The binder covered a patch on the HIRAN domain-containing protein from Bacillota where a short helical stretch, strands and loops brought aromatic and aliphatic side chains together, with lysines and glutamates alongside. The binder itself was a helical minibinder of 87 residues.

Target sequence: MEEKRYFAIVCLNSYFGAKILKPGMNLVLKKEPENEFDAEAIGVYLEPVGKVGYVANSIHTVPRGCCSAGRLYDHFNEQAYGVVRFVLENTAIAEFWEEKPPKSYGQEQELLIIVKSNI

Starting binder: SREEKKLMAELVQVENFLPKARILVKLAKKEGDRDELRKLKILLEAVRKQLRKAIKEMKKRGISTKKAKKLLKQINEIIKKVEKLLQ

Predicted complex (target, then binder):
């Protein structure tokens, strides 16, 4: 009865765009309680680049089947994680992880994406 | 202005990324880790694209591009090294 939680990544075009993300990449989530626009803001980070976007938290930006930042906020203290699952033109969908996800998962999917991109 | 502040923040993010990228390329070369080199190339190319966009916006607004162009040269040098290692 355990359900996976998903979230959307928005504001990608304000940083490096959606193409920086590939399925299987590991993300770090960090709360931004001092964010002047949203007290529930959760920043999305991709090492070593840094911040790449935010977890969606608006009724207009949260896709059906995804958790908003507000719904995730109480599931972690300072840091949580994500694994990229789908990359769209201006957004991406990632799986929410309370603990650090396994590394090997991301490298296999990254290899497949690189081969496709070179075509 | 708010746009100028945003452009400067983007440059700081690039400045912080580049030394980390250089270290990771060096480690990936030493370890023969081609998957890590391919990941780093993806990241470097995405950062380069955004920096080029930032340079275009700086020119449009009359903001000095000297620092941004220096960073762009550094990114291009790293990408070229990664491409050679992947051949």
């Amino acid at each position: 009865m355990e359900e996976k939680r998903y979230f959307a990544i928005v504001c990608l075009n304000s940083y490096f765009g959606a193409k920086i993300l590939k399925p299987g990449m590991n993300l770090v989530l960090k709360k931004e309680p001092e964010n002047e626009f949203d007290a529930e803001a959760i920043g999305v980070y991709l090492e070593p680049v840094g911040k790449v976007g935010y977890v969606a938290n608006s009724i207009h930006t949260v896709p059906r089947g995804c958790c908003s930042a507000g719904r995730l906020y109480d599931h972690f203290n300072e840091q949580a994680y994500g694994v990229v699952r789908f990359v769209l033109e201006n957004t991406a969908i990632a799986e929410f992880w309370e603990e650090k996800p396994p590394k090997s998962y991301g490298q296999e999917q990254e290899l497949l994406i690189i081969v496709k991109s070179n075509i | 202005s708010r746009e100028e502040k945003k452009l400067m923040a983007e440059l700081v993010q690039v400045e912080n990324f580049l030394p980390k990228a250089r270290i990771l390329v060096k480690l990936a070369k030493k370890e023969g880790d081609r998957d890590e080199l391919r990941k780093l190339k993806i990241l470097l190319e995405a950062v380069r694209k955004q920096l080029r966009k930032a340079i275009k916006e700086m020119k449009k607004r009359g903001i000095s591009t000297k620092k941004a162009k220096k960073l762009l040269k550094q990114i291009n040098e790293i990408i070229k090294k990664v491409e050679k290692l992947l051949q």

On the binder's first helix, Gln13 lay against target Phe16 and hydrogen-bonded to the backbone of target Val49 and Lys51, while binder Phe17, Lys20 and Leu24 gathered around target Pro48. From the second helix, Ile42, Leu43, Ala46, Val47 and Gln50 together covered the target's Tyr15, Phe16, Ile20, Lys22 and Val49.

All structures and binding effects described here were computed, and none was measured. Each step mutated the current lead, meaning the best design so far, and was judged against it.

The first step put valine in place of Gln13 and lysine in place of Leu43, and the variant was predicted to bind far more weakly than the starting design. No reliable bound arrangement emerged. Valine's side chain could not make glutamine's hydrogen bonds, and lysine brought a charge where leucine had met target Ile20 and Val49. Either could have been responsible, and neither was kept.

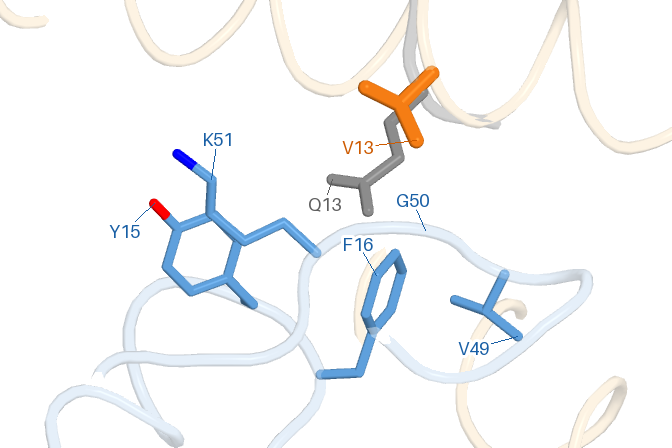
Valine in place of Gln13, laid onto the earlier pose near target Phe16, Val49 and Lys51, with the old side chain gray, the new one orange and target residues blue. Each close-up shows one of several predicted models, with close polar atoms joined by dashes; the text follows the consensus of the predictions, so the two can differ.

With leucine in place of Glu10, predicted affinity turned out far higher. The glutamate had lacked a steady partner, whereas leucine settled against target Phe16, probably giving that ring a welcome nonpolar neighbour. Binder Leu43 also reached target Leu46, and binder Gln50 gained a hydrogen bond to the backbone of target Tyr15. This became the current lead.

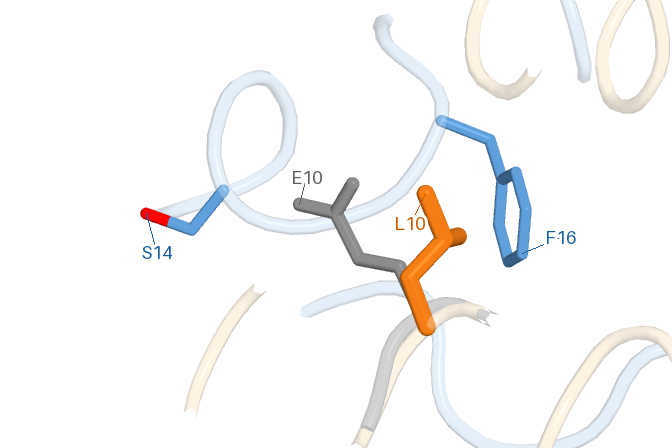
Leucine in place of Glu10, with target Ser14 and Phe16.

The model said that methionine in place of Gln13 greatly weakened the interface. It could no longer place the binder with confidence. Methionine offered similar reach but no amide, which suggested that glutamine's hydrogen bonds to the target backbone mattered more than simply filling the space.

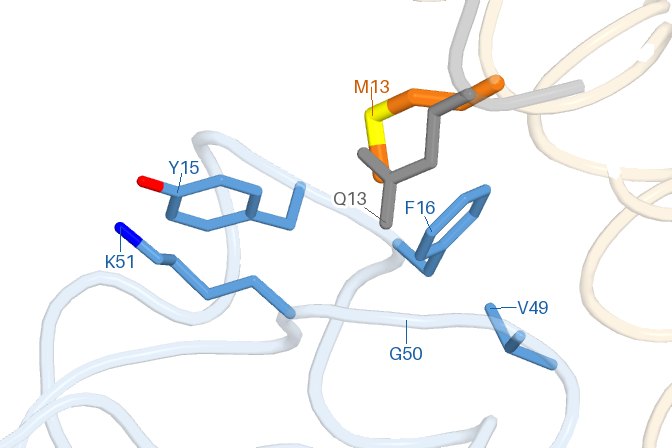
Methionine in place of Gln13, with target Phe16, Val49 and Lys51.

What valine in place of Phe17 did to predicted binding was weaken it severely. The phenyl ring had rested on target Pro48 and Val49, and without it no dependable pose was found. A short, branched side chain presumably could not span that nonpolar surface.

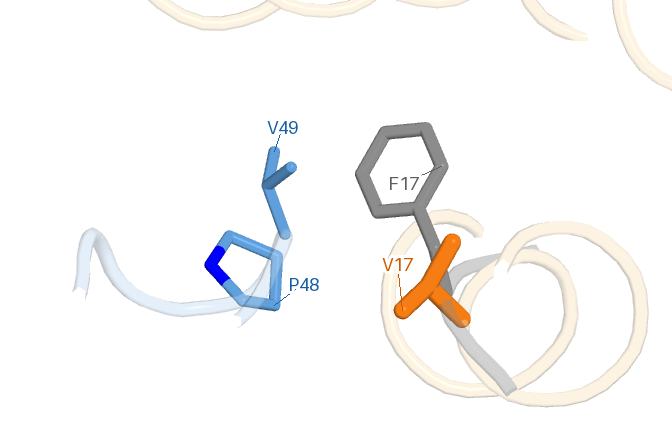
Valine in place of Phe17, laid onto the earlier pose beside target Pro48 and Val49.

Had glutamate in place of Arg38 and threonine in place of Ile42 been adopted, the target would have been held about equally tightly, by prediction. Binder position 38 made no lasting contact either way. Threonine kept isoleucine's contacts with target Ile20 and Lys22 but lost Met25, hinting at some tolerance here. The current lead stayed unchanged.

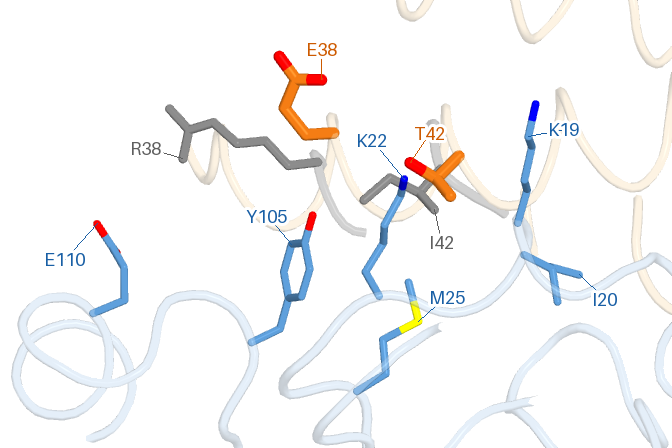
Threonine in place of Ile42 and glutamate in place of Arg38, with target Ile20, Lys22, Met25 and Tyr105.

The variant with isoleucine in place of Gln50 was expected to bind more weakly than the current lead. Glutamine had touched target Tyr15 and Phe16 and bonded to the Tyr15 backbone; isoleucine met target Phe16, Lys19 and Ile20 in a shifted pose. Binder Gln13 lost its bond to target Val49, and binder Val47 lost its packing, so the cost seemed to spread beyond the mutated site.

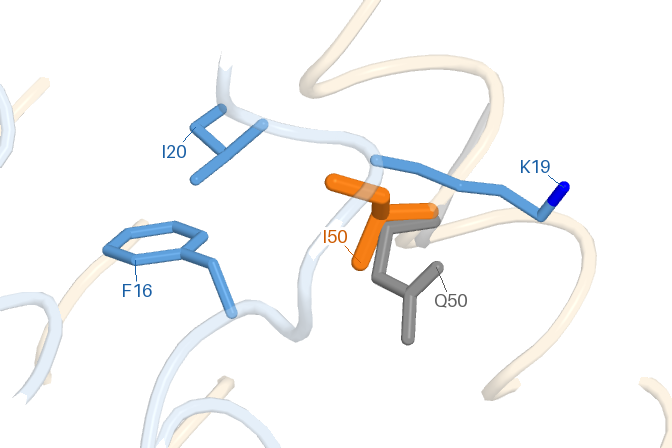
Isoleucine in place of Gln50, with target Phe16, Lys19 and Ile20, the old binder laid onto the new pose.

Computed affinity with tyrosine in place of Lys20 came out far lower. Lysine had leaned on target Pro48, and the variant had no trustworthy pose. A rigid ring may have fitted poorly where a flexible, charged chain had lain, though no new contacts were available to confirm this.

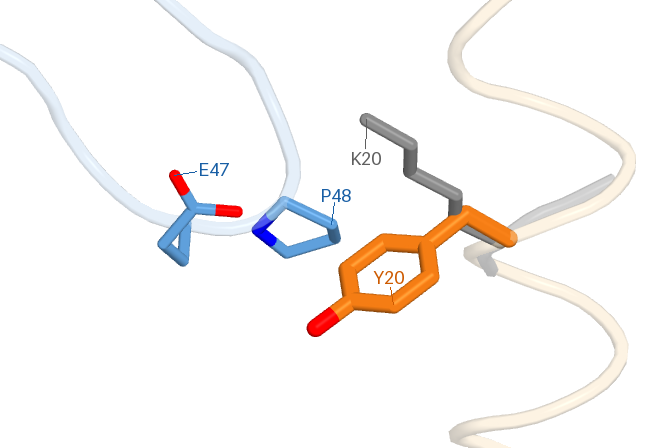
Tyrosine in place of Lys20, laid onto the earlier pose near target Glu47 and Pro48.

According to the model, serine in place of Leu24 and tryptophan in place of Lys39 strengthened the interface. Serine only grazed target Pro48, which leucine had covered. Lysine had touched target Tyr105, whereas tryptophan spread over target Lys22, Met25 and Pro48 and hydrogen-bonded to the backbone of target Ile20. The pose shifted, binder Lys20 formed a salt bridge with target Glu47, and the second helix traded several contacts. The indole's broad face and NH donor offered a plausible explanation, but neither mutation was tested alone. Both passed into the current lead.

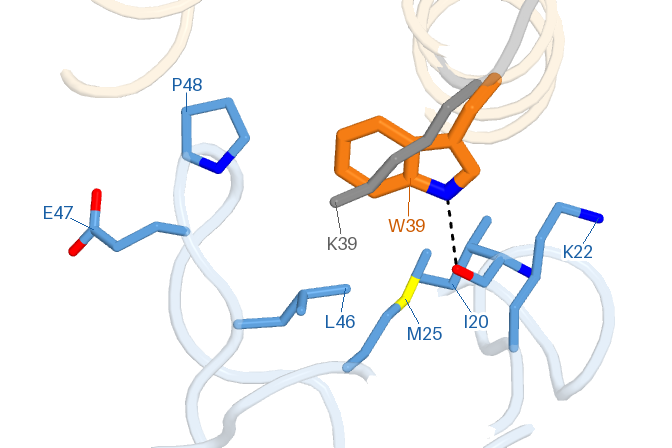
Tryptophan in place of Lys39, with target Ile20, Lys22, Met25 and Pro48, the old binder laid onto the new pose.

The predicted effect of methionine in place of Leu10 and histidine in place of Trp39 was to weaken binding sharply. Methionine still met target Phe16, but histidine touched target Met25 and Tyr105 and lacked tryptophan's backbone bond. The binder moved, and its Lys20 lost the salt bridge. The contacts pointed toward the smaller ring without clearing the methionine.

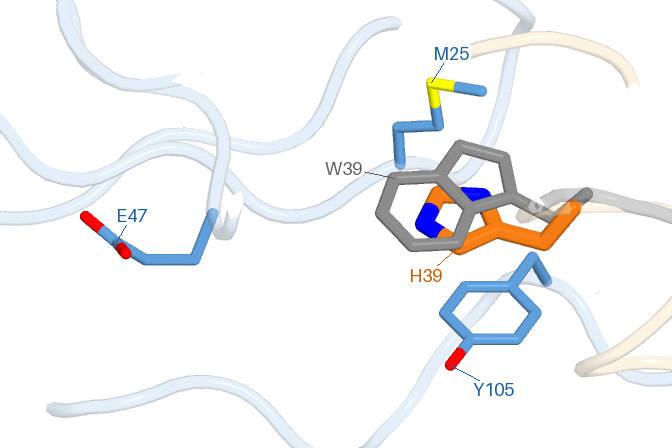
Histidine in place of Trp39, with target Met25, Glu47 and Tyr105 in the new pose.

With methionine in place of Ser24 and histidine in place of Gln50, the target was expected to be held more weakly. Methionine restored packing against target Pro48, and histidine kept glutamine's contacts while adding a bond to the backbone of target Ser14. These apparent gains did not explain the result, and the pair was dropped.

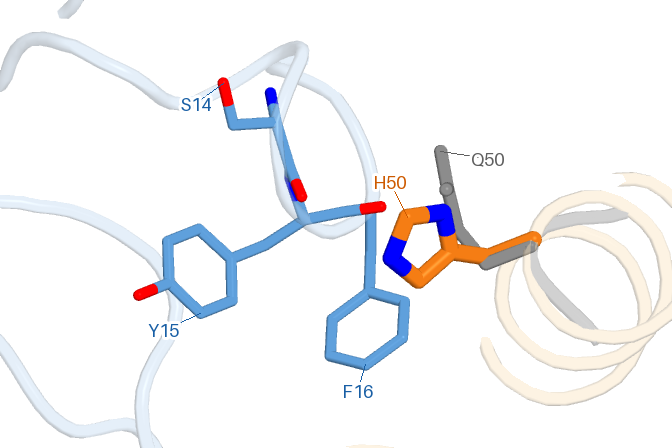
Histidine in place of Gln50, with target Ser14, Tyr15 and Phe16 in the new pose.

The variant carrying methionine in place of Lys20 was predicted to show far weaker binding than the current lead. Lysine had paired with target Glu47 and lain along Pro48, while methionine found no stable contact. Binder Trp39 and Leu43 also came away from that proline. The positive charge had probably helped to secure this target loop.

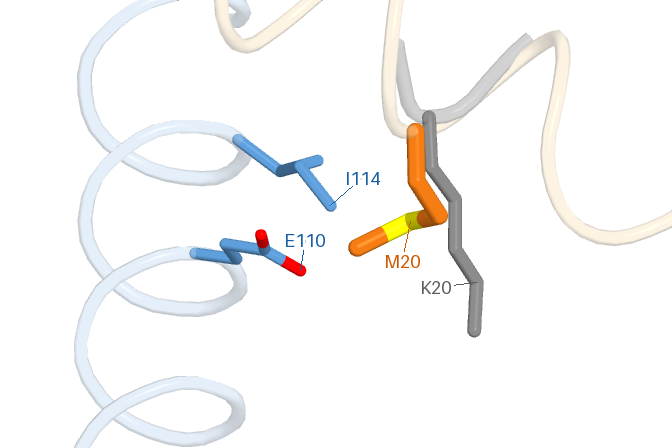
Methionine in place of Lys20, with target Glu110 and Ile114 in the new pose.

Modelled affinity turned out far lower with phenylalanine in place of both Leu10 and Leu43. The binder took a different pose, its position 10 leaving target Phe16 for Pro48. The ring at binder position 43 added target Met25 and Leu46 to leucine's partners, Ile20, Pro48 and Val49. The extra bulk may have been incompatible with the earlier seating.

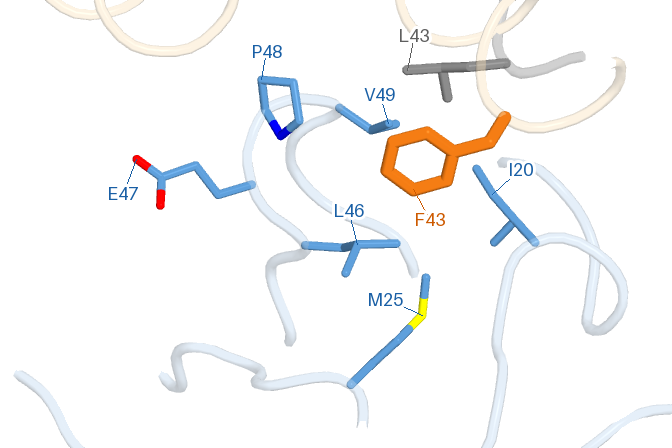
Phenylalanine in place of Leu43, with target Ile20, Met25, Leu46, Pro48 and Val49.

The model indicated that asparagine in place of Gln13 and tyrosine in place of Phe17 left a much weaker interface. Both new residues touched only target Pro48 in a shifted pose. Glutamine's backbone bonds disappeared, as did the contacts of binder Leu10 and Lys20. The shorter amide may have fallen out of reach, or the added hydroxyl may have suited the nonpolar surface poorly.

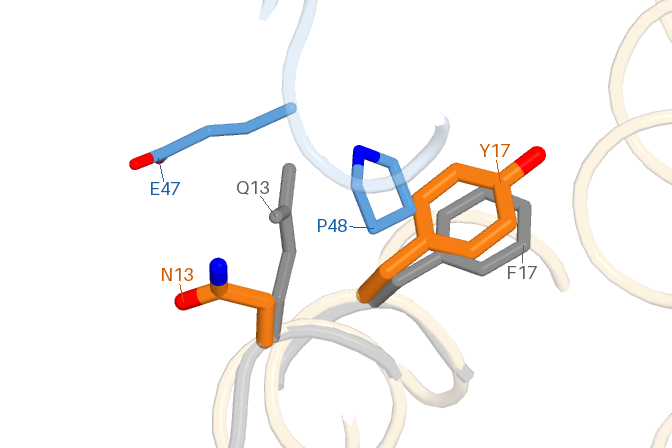
Asparagine in place of Gln13 and tyrosine in place of Phe17, with target Glu47 and Pro48 in the new pose.

What phenylalanine in place of Leu43 did by itself was weaken predicted binding greatly. The ring again reached target Met25 and Leu46, but the pose moved, binder Leu10 and Gln13 left target Phe16, and the glutamine lost its bond to target Val49. This mutation alone thus sufficed for a large loss, apparently buying local contact at the first helix's expense.

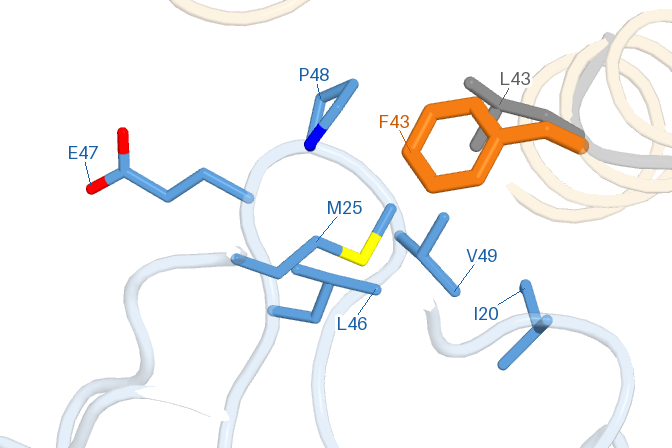
Phenylalanine in place of Leu43, with target Ile20, Met25, Leu46 and Val49, the old binder laid onto the new pose.

Had glycine in place of Val47 and methionine in place of Gln50 been adopted, the modelled grip on the target would have been far weaker. Glycine scarcely reached target Phe16, where valine had packed, and methionine stayed on target Tyr15 and Phe16 without the hydrogen bond. As the pose shifted, binder Trp39 lost its backbone bond too. Glycine might also have loosened the helix, but the two mutations' effects could not be separated.

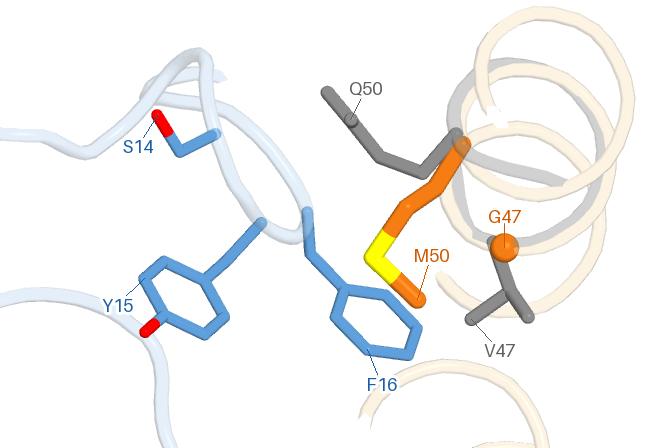
Methionine in place of Gln50 and glycine in place of Val47, with target Ser14, Tyr15 and Phe16 in the new pose.

The variant with isoleucine in place of Val14 was expected to bind roughly on par with the current lead. Neither side chain engaged the target consistently, so the extra carbon presumably had little to act on. Valine was retained.

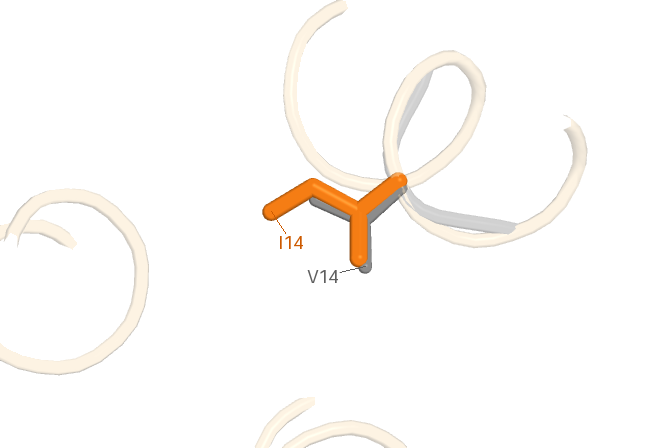
Isoleucine in place of Val14, with no target residue close enough to draw.

With methionine in place of Glu3 and glutamate in place of Arg38, predicted affinity came out higher. Neither binder position had a steady target contact before or after, leaving the gain unexplained. The same glutamate had appeared in an earlier, neutral pair, but neither mutation was ever isolated. Both were carried forward.

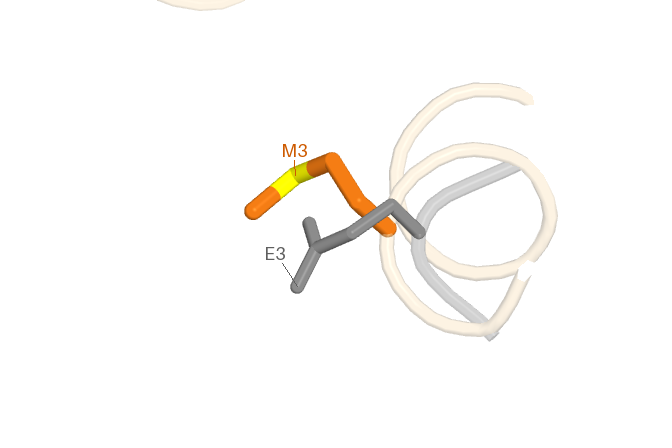
Methionine in place of Glu3, with no target residue near enough to show.

The model said that leucine in place of Phe17 weakened the interface. Leucine kept target Val49 and reached Phe16 but gave up Pro48, which binder Leu43 also lost. Together with the valine result, this suggested that nonpolar character alone was insufficient and that the proline was best covered by a flat ring. Phenylalanine stayed.

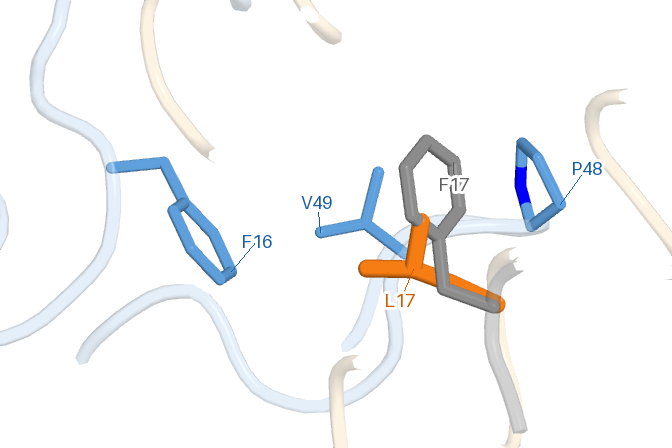
Leucine in place of Phe17, with target Phe16, Pro48 and Val49 in the new pose.

The best design overall carried methionine in place of Glu3, leucine in place of Glu10, serine in place of Leu24, glutamate in place of Arg38 and tryptophan in place of Lys39. It was predicted to bind far better than the start. Its confidently modelled interface also showed binder Arg2 forming a salt bridge with target Glu36 and resting on target Phe37.

Final binder: SRMEKKLMALLVQVENFLPKARISVKLAKKEGDRDELEWLKILLEAVRKQLRKAIKEMKKRGISTKKAKKLLKQINEIIKKVEKLLQ

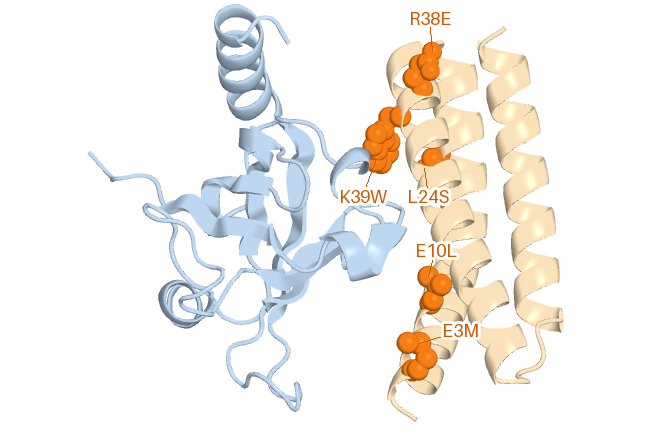
The whole final complex, with the target pale blue, the binder pale orange and the side chains that differ from the start as orange spheres.

On the binder's first helix, the predictions favored leucine at 10 against target Phe16, glutamine at 13 to bond with the backbone of target Val49 and Lys51, phenylalanine at 17 over target Pro48 and Val49, and lysine at 20 beside target Glu47. On the second, they favored tryptophan at 39, introduced together with serine at 24, to cover target Met25 and bond to the Ile20 backbone. They also preferred a moderately sized leucine at 43 and glutamine at 50 against target Tyr15 and Phe16, with valine retained at 47.

They disfavored removing the amide at binder position 13, shrinking the ring at 17, replacing the lysine at 20 with a neutral residue, enlarging 43 to phenylalanine and putting isoleucine at 50. Extra contacts did not reliably improve predicted binding. The favored designs covered target Phe16 and Pro48 together while keeping their hydrogen bonds to the target's backbone.